# Minibinder design against a bacterial assembly protein

The target is a bacterial assembly protein, possibly a single domain of it.

Target sequence: MKVDGDVRSTDQIQGQLAVRVEQLKQDALEVNLLQLDGKGTEKQHTLQLKVDGKPVSGQLALAGSFDRQQQRWRGNLNNTRFDTPVGEWRLTRAIALDYLNSQQKISVGPHCWQNPDAEVCVPKTIEASAASGQASVVAEPL

Starting binder: QNSPKPSAKAALVKIMQYLTITLAAFLLNDDIADILMKQAEELAEGGDPEAKELFKIFKSFFKILKKIKKSIKNN

This is the structural model for those sequences.
């Protein structure tokens, strides 16, 4: 496994990350190639993941911003597709993600997954929090 | 082609919800990710074979992500 990164402490943290994993087996998962590439600043950054493996291959992209004063990360998950034994699933639009560090709360906005035969939608925001080391998933009305 | 079945579709929706938020959690908060994985395992145990298979695949994938995150922190 090769990991390269550079982070500088300035007005805005700038950095890049590149991870490449070849020929990795974990349980029944055989990964021929996994590439994780990240770059940007605290205020604007991106992350791309590509996995070529069996029984799953796929990709995703994340773009986001961290507000240090609010301790809040906001971003979008996009360009997401997984080829799995139970179907090819792709994201039909970006998922809004929100993380509030003070409450250890993650929010996942409404979205749909699509394959050739069906569409599976999450019509409401889902939340998970781990305040005091516990987590719950709650559907929230919009 | 397969027509959606209510029970299979419902189990698949719930598993996809948990896997999606767990993936987000791995980027943001490891404690939440660990808890969500346990909840997803319990859900998959009571689900149909497709939900169990999907969970097993993602569990292995998340183990790989944990190793990558540990390597990043060590560099």
């Amino acid at each position: 496994m090769k990991v390269d990164g550079d982070v500088r402490s300035t007005d805005q943290i700038q950095g890049q990350l590149a991870v490449r994993v070849e020929q990795l087996k974990q349980d029944a998962l055989e990964v021929n190639l996994l590439q994780l590439d990240g770059k940007g600043t605290e205020k604007q950054h991106t992350l791309q993941l590509k996995v070529d493996g069996k029984p799953v291959s796929g990709q995703l992209a994340l773009a986001g911003s961290f507000d240090r004063q609010q301790q809040r990360w906001r971003g979008n998950l996009n360009n997401t597709r997984f080829d799995t034994p139970v179907g090819e699933w792709r994201l039909t639009r970006a998922i809004a993600l929100d993380y509030l560090n003070s409450q250890q709360k993650i929010s996942v906005g409404p979205h749909c997954w699509q394959n050739p035969d069906a569409e599976v939608c999450v019509p409401k925001t889902i939340e998970a929090s781990a305040a005091s080391g516990q987590a719950s998933v709650v559907a929230e009305p919009l | 082609q397969n027509s959606p079945k209510p029970s299979a579709k419902a189990a698949l929706v719930k598993i996809m919800q948990y896997l999606t938020i767990t993936l987000a959690a791995f980027l943001l908060n490891d404690d939440i990710a660990d808890i969500l994985m346990k909840q997803a395992e319990e859900l998959a145990e009571g689900g149909d074979p497709e939900a169990k298979e999907l969970f097993k695949i993602f569990k292995s994938f998340f183990k790989i992500l944990k190793k990558i995150k540990k390597s990043i922190k060590n560099n």

All structures and binding changes described here are predictions from a computational model, not experimental observations.

## Helix 3 and its neighbours

Trial 1 changes the binder's Asn29 to Asp, Ser60 to Phe and Ser71 to Met, and comes out behind the starting design in the prediction. Asp29 adds a hydrogen bond to target Gln104, and Met71 still rests on target Met1. Phe60 keeps the contact with target Leu29 but loses Gln26 and Asp27, so a large ring may fit this polar edge poorly.

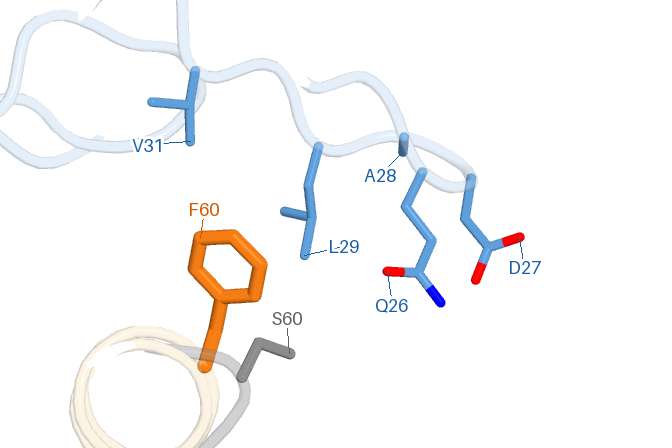
Ser60 to Phe beside target Gln26, Asp27 and Leu29, with the old side chain gray, the new one orange and target residues blue. Only one of the repeated predictions is pictured each time, with dashes for its possible hydrogen bonds; the text counts only contacts that most of the models share.

Trial 2 combines Gln1 to Lys, Ile64 to Trp and Lys67 to Val. It is much less likely to bind, by the model, which finds no reliable placement for it. Tryptophan may crowd the space Ile64 fills against target Leu24, Gln26 and Leu29, and valine cannot reproduce Lys67's hydrogen bond to Gln26.

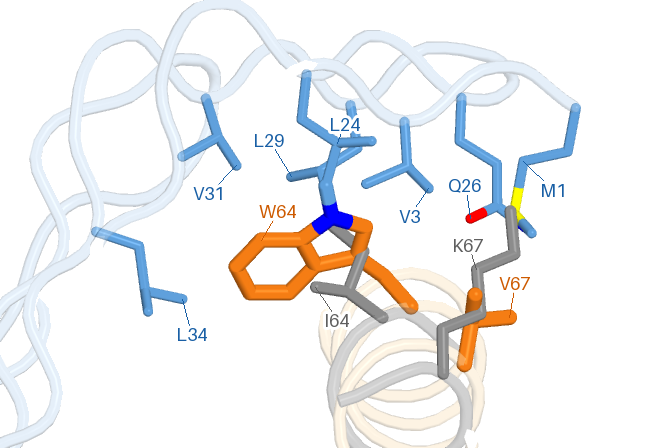
Ile64 to Trp and Lys67 to Val near target Leu24, Gln26 and Leu29.

In trial 3, Ile32 to Trp, Phe61 to Thr and Lys67 to Ile are together predicted to be very damaging, leaving the binding mode uncertain. Trp32 may be too large for the site at target Ile106, Ser129 and Ala130. Thr61 offers little to the hydrophobic patch of target Leu29, Leu49 and Val51, and Lys67's hydrogen-bonding group is again removed.

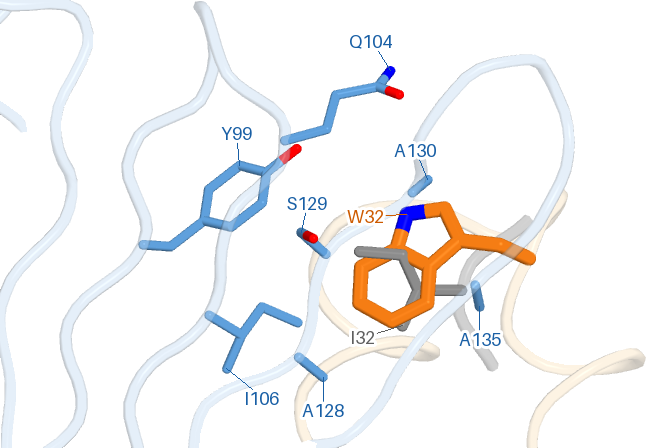
Ile32 to Trp near target Ile106, Ser129 and Ala130.

## Hydrophobic contacts along the helices

Trial 4 makes Gln1 to Asn, Ala24 to Phe and Phe61 to Leu, a set predicted to be tolerated with no clear change. Phe24 reaches beyond target Leu97 to Trp73, Asp98 and Ile106, while Leu61 retains only target Leu29. The gain and loss may cancel, and the starting design remains the running best.

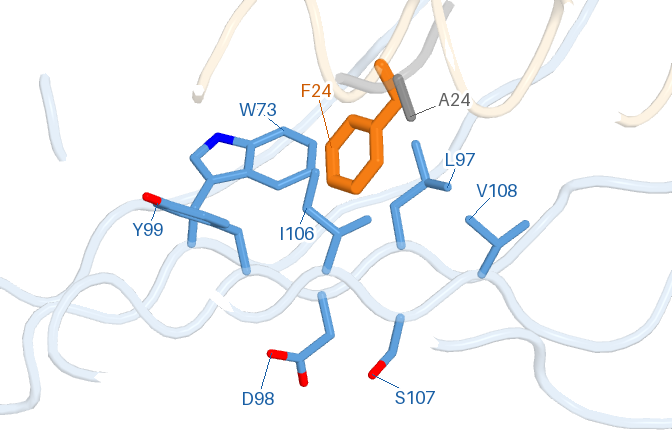
Ala24 to Phe among target Trp73, Leu97, Asp98 and Ile106.

With Thr20 to Lys, Leu23 to Glu and Ser71 to Met, trial 5 is expected to be a weaker binder. Lys20 trades a hydrogen bond to target Trp113 for packing on Leu77, Thr80, Phe82 and Trp113, and Glu23 lies against target Leu60. Burying two charges on this largely nonpolar surface probably costs more than the added contact returns.

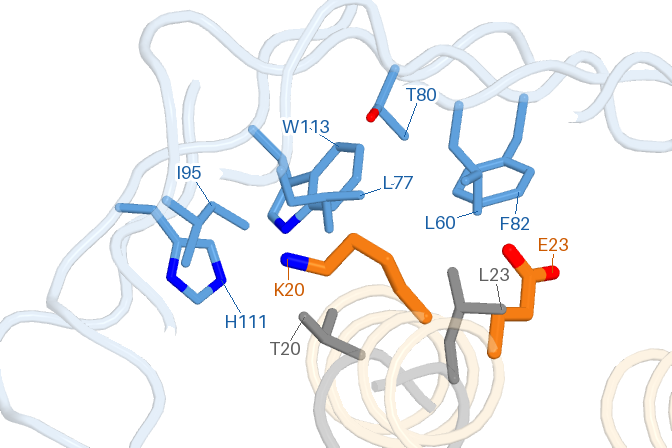
Thr20 to Lys and Leu23 to Glu near target Leu60, Leu77, Phe82 and Trp113.

Trial 6, with Ala25 to Glu, Leu54 to Ile and Ile57 to Val, falls far behind in the prediction and yields no trustworthy complex. Glu25 would bring a charge near target Ile106, while the other replacements alter the side chains covering target Pro55, Val56 and Thr84 through Val86. Which matters most is unresolved.

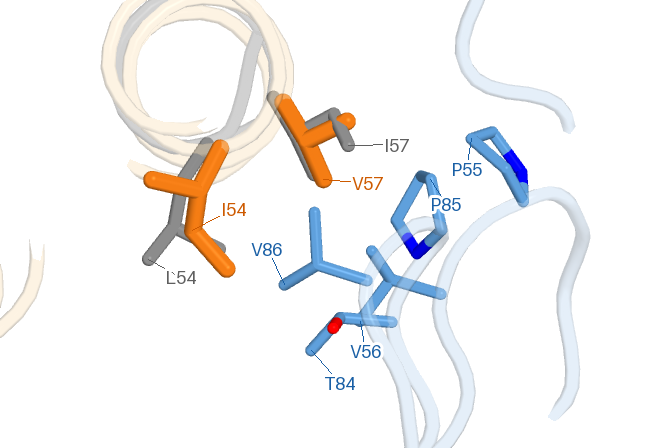
Ile57 to Val and Leu54 to Ile beside target Pro55, Val56, Pro85 and Val86.

Leu27 to Ile and Phe61 to Arg, in trial 7, make binding much less likely, by the model, which cannot settle on an arrangement. Ile27 reshapes the side chain facing target Leu62, but the likelier problem is a charge aimed at target Leu29, Leu49 and Val51.

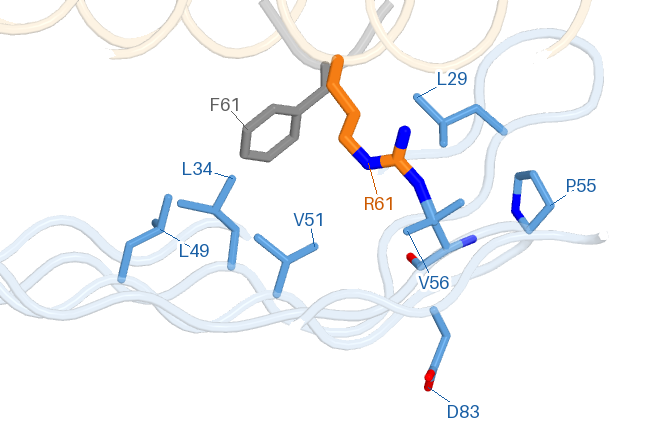
Phe61 to Arg facing target Leu29, Leu49 and Val51.

Trial 8 trims three side chains, Ile21 to Val, Ile35 to Val and Ser60 to Gly, and comes out about level in the prediction, so none is kept. Val21 holds target Val108 and Ile126 but loses Glu127 and Ala128, while Val35 and Gly60 only graze the target. Ser60's hydrogen bond to target Asp27 therefore seems dispensable.

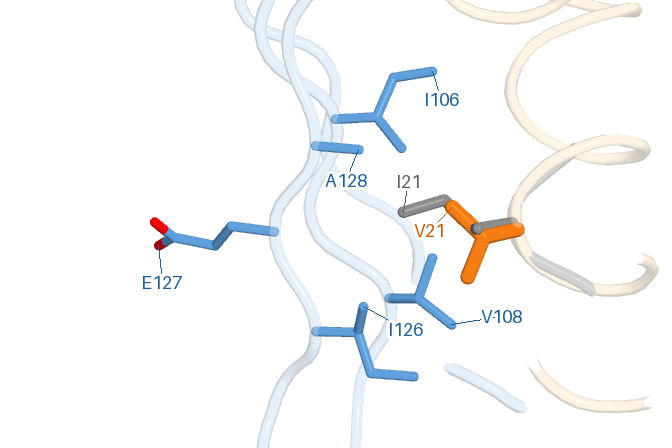
Ile21 to Val near target Val108, Ile126, Glu127 and Ala128.

## Backbone edges and aromatic patches

Trial 9 pairs Leu28 to Pro with Ile35 to Gln. It is predicted to bind more tightly and becomes the running best. Where Ile35 only leaned on a target loop, Gln35 hydrogen-bonds to the backbone of its Gly133 and Ala135. Pro28 keeps target Tyr99 but loses Trp73, making the glutamine the more plausible source of the gain.

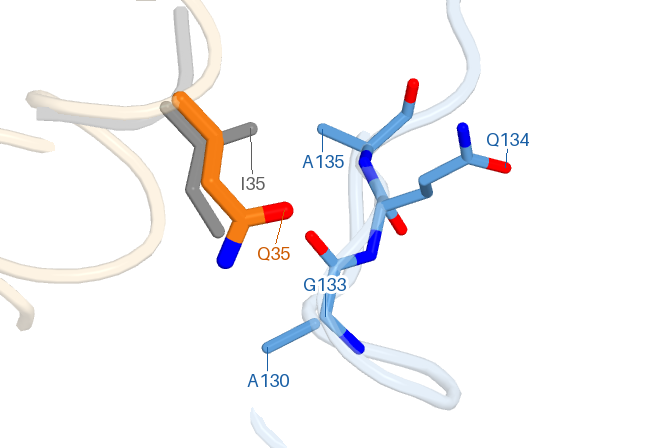
Ile35 to Gln beside target Gly133, Gln134 and Ala135.

Thr20 to Val with Ala24 to Gly, trial 10, is expected to be a far weaker binder than the new running best. The binder shifts, and the two positions lose their contacts with target His111 and Ile106, respectively. Glycine removes a packing methyl group and tends to destabilize helices, which may explain the movement.

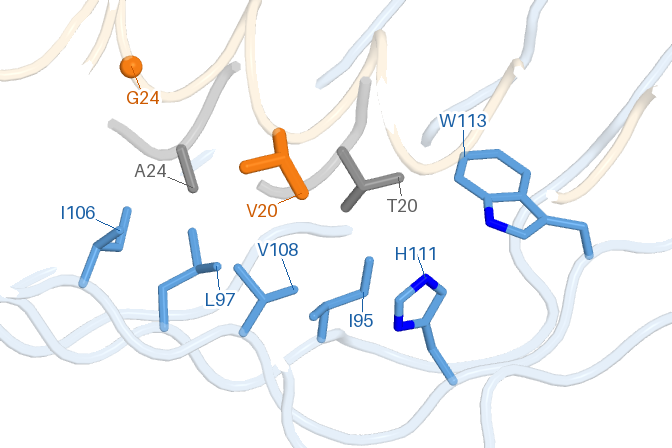
Thr20 to Val and Ala24 to Gly near target Ile106, His111 and Trp113.

Trial 11 introduces Val13 to Gln, Pro28 to Phe and Ile57 to Tyr. The set is predicted to be advantageous, and all three are carried forward. Gln13 stays on target Val120 and adds a hydrogen bond to the Cys121 backbone. Phe28 regains target Trp73 alongside Tyr99, a natural setting for an aromatic ring. Tyr57 covers the same target Pro55, Val56 and Pro85 as isoleucine did.

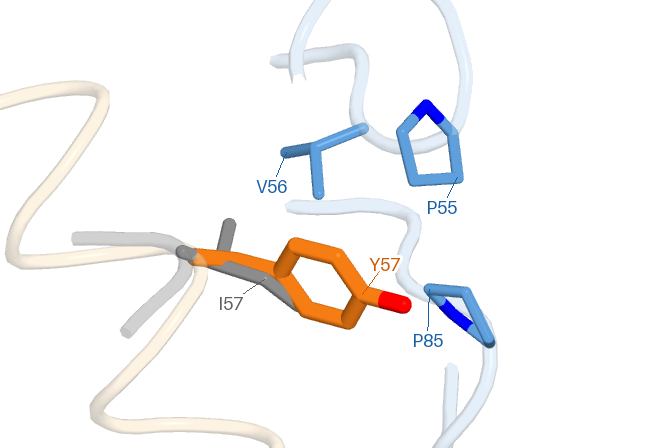
Ile57 to Tyr against target Pro55, Val56 and Pro85.

For trial 12, the replacements are Gln39 to Glu, Glu53 to Asn and Leu65 to Thr, and predicted binding is far weaker. Glutamate lacks the amide donor of Gln39, and hydrogen bonds to the target's Ala135 backbone vanish from both position 39 and the binder's Gln35. Asn53 no longer reaches target Val86, and Thr65 loses a faint contact with target Leu49.

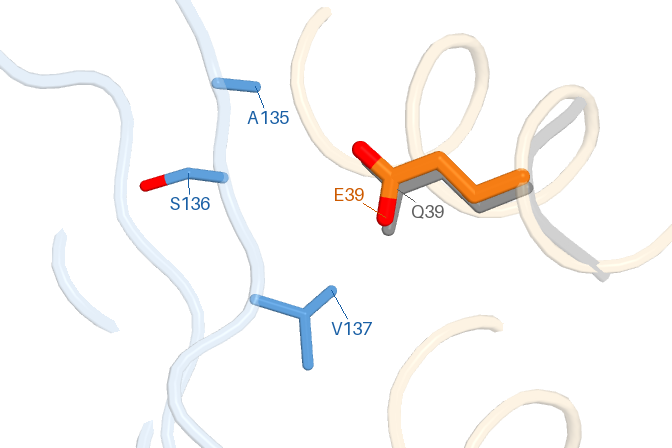
Gln39 to Glu beside target Ala135, Ser136 and Val137.

Trial 13 tests Gln13 to Asn, Leu27 to Glu and Ile72 to Val, and comes out behind in the prediction. Asn13 preserves the bond to target Cys121, so the cost probably lies elsewhere. Glu27 gives up target Leu62, and the shorter Val72 keeps target Leu17 but loses Val19.

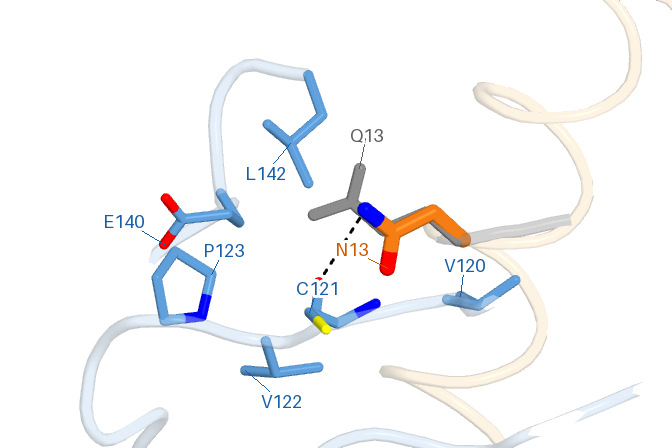
Gln13 to Asn near target Val120 and Cys121.

Ala24 to Tyr and Glu53 to Gln make up trial 14, which is predicted to be highly damaging. Tyr24 packs against target Leu77, Ile95, Leu97 and Val108, but the binder's Leu27 and Leu36 lose target Leu62 and Ala128, and Gln53 leaves Val86. Since phenylalanine at 24 was tolerated in trial 4, size alone is a doubtful explanation. A buried hydroxyl or the loss of Glu53 may matter.

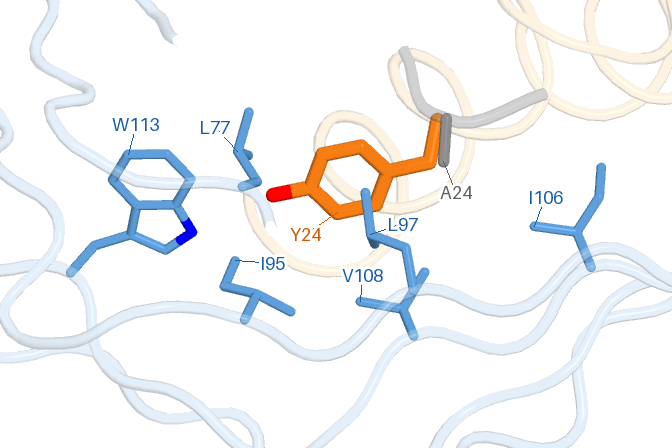
Ala24 to Tyr among target Leu77, Ile95, Leu97 and Val108.

Trial 15 changes Gln13 to Val, Ile32 to Phe and Gln35 to Ile, and is less likely to bind, by the model. Phe32 exchanges target Gln104 for Ala128. The two reversions retain packing but remove the hydrogen bonds to the backbone of target Cys121 and Ala135, supporting the value of amides here.

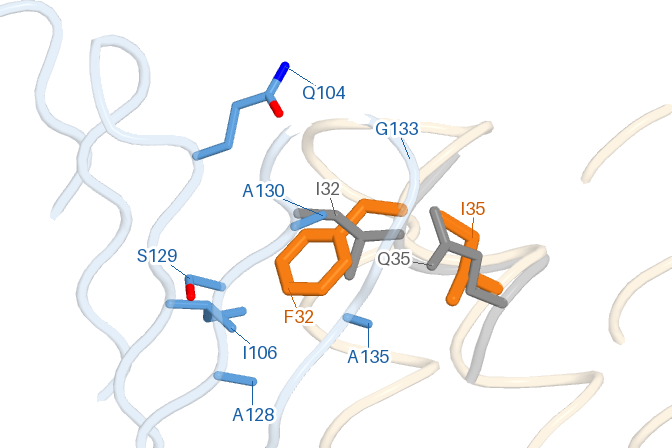
Ile32 to Phe and Gln35 to Ile near target Ile106, Ala128, Gly133 and Ala135.

In trial 16, Phe28 to Ile, Leu36 to Gly and Leu54 to Lys give a design predicted to bind more weakly. Ile28 still meets target Trp73 and Tyr99, but Gly36 loses target Ala128 and Lys54 loses Thr84. Thinner hydrophobic packing is a plausible cause.

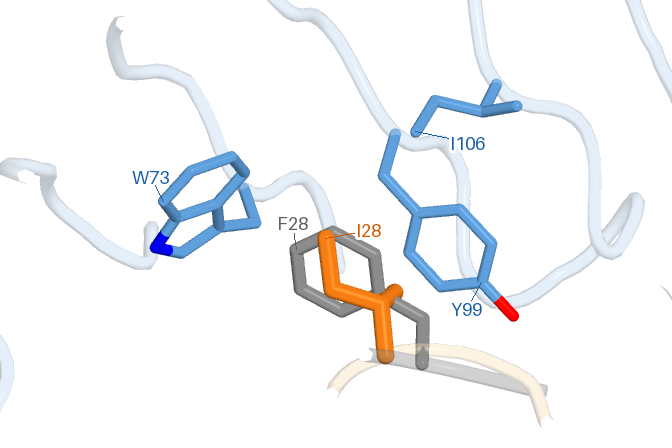
Phe28 to Ile beside target Trp73, Tyr99 and Ile106.

## Helices 1 and 2 against the target's later strands

Trial 17 brings Lys9 to Arg, Gln17 to Glu and Thr20 to Val. It comes out ahead in the prediction and becomes the running best. Arg9 hydrogen-bonds to the backbone of target Glu119, and Glu17 stays on Val122 and Ile126. Val20 trades a hydrogen bond for packing on target Ile95, Val108, His111 and Trp113, mostly nonpolar surroundings that should suit it. Its presence here points to Gly24 as the liability in trial 10, although the backgrounds differ.

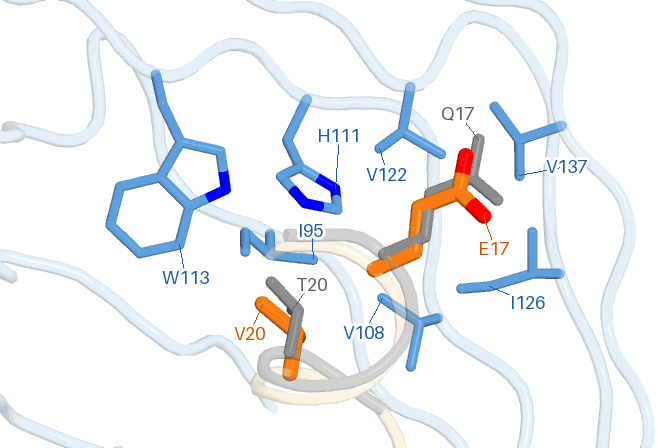
Thr20 to Val and Gln17 to Glu near target Ile95, Val108, Trp113, Val122 and Ile126.

With Lys14 to Arg, Leu19 to Met and Ile32 to Leu, trial 18 is expected to be a stronger binder, and all three replacements are kept. Met19 settles onto target Phe82, which leucine only brushed. Leu32 leaves target Gln104 and adds Ala128 and Ala135, while Arg14 makes no lasting contact. Better nonpolar fit probably explains the gain.

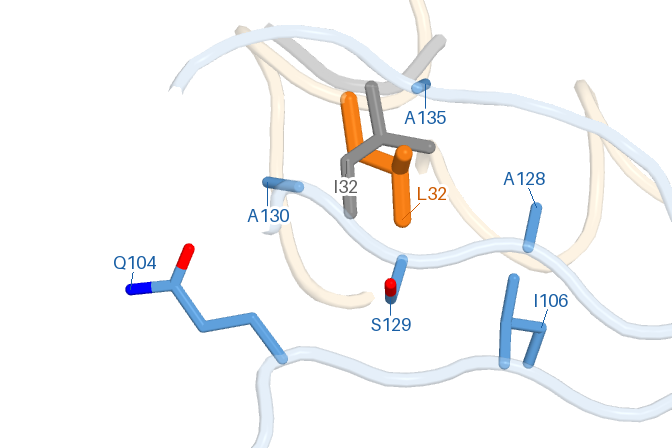
Ile32 to Leu among target Ile106, Ala128, Ser129, Ala130 and Ala135.

Trial 19 applies Ala24 to Asp, Leu32 to Arg and Lys63 to Arg. It is predicted to be severely damaging, with no dependable bound structure. Arg63 conserves the charge that pairs with target Asp27, so suspicion falls on the new charges facing target Leu97, Ile106 and Ala128.

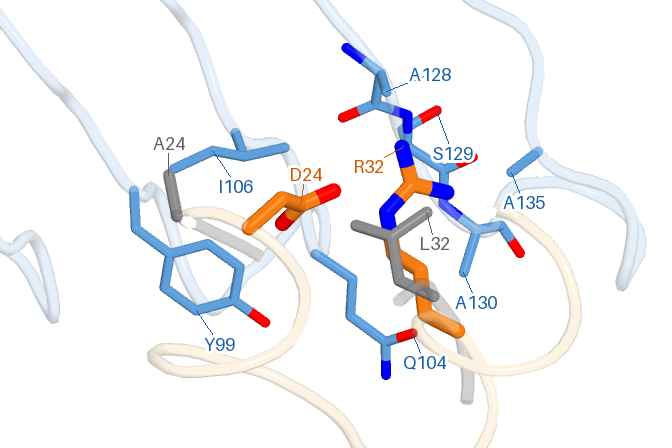
Leu32 to Arg and Ala24 to Asp, laid onto the earlier design's pose, near target Ile106, Ala128 and Ala130.

## The whole interface

The best design is that of trial 18, which also carries replacements from trials 9, 11 and 17. It comes out far ahead of the start in the prediction, with a confidently modelled interface.

Final binder: QNSPKPSARAALQRIMEYMVITLAAFLFNDDLADQLMKQAEELAEGGDPEAKELFKYFKSFFKILKKIKKSIKNN

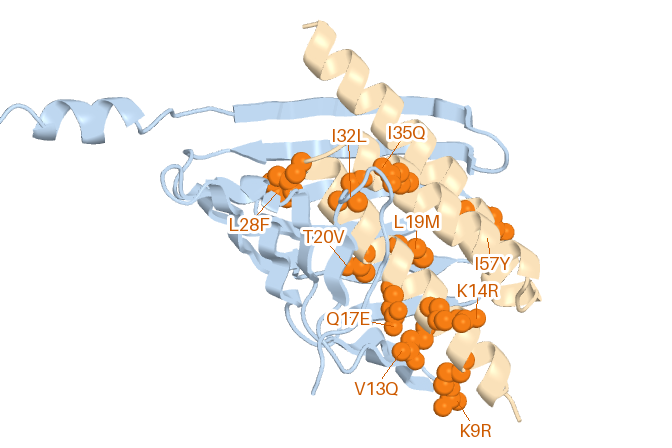
The final complex, with the target pale blue, the binder pale orange and side chains that differ from the start as orange spheres.

Because replacements came in groups, each position's preference is an inference. Along helix 1, the predictions favor nonpolar side chains: Met16 and Met19 at target Phe82, Val20 and Ile21 around target Val108, Ala24 at target Leu97 and Ile106, and Phe28 at target Trp73 and Tyr99. On helix 2, they favor Leu32 and Leu36 against target Ala128. Amides suit binder positions 13, 35 and 39, where they can bond to the backbone of target Cys121, Gly133 and Ala135.

On helix 3, the predictions favor keeping hydrophobic cover from Leu54, Tyr57, Phe61, Ile64 and Ile72, with Glu53 at target Val86 and Lys63 and Lys67 at target Asp27 and Gln26. They argue against charges at binder positions 20, 23, 24, 27, 32 and 61, glycine at 24 or 36, and tryptophan at 32 or 64.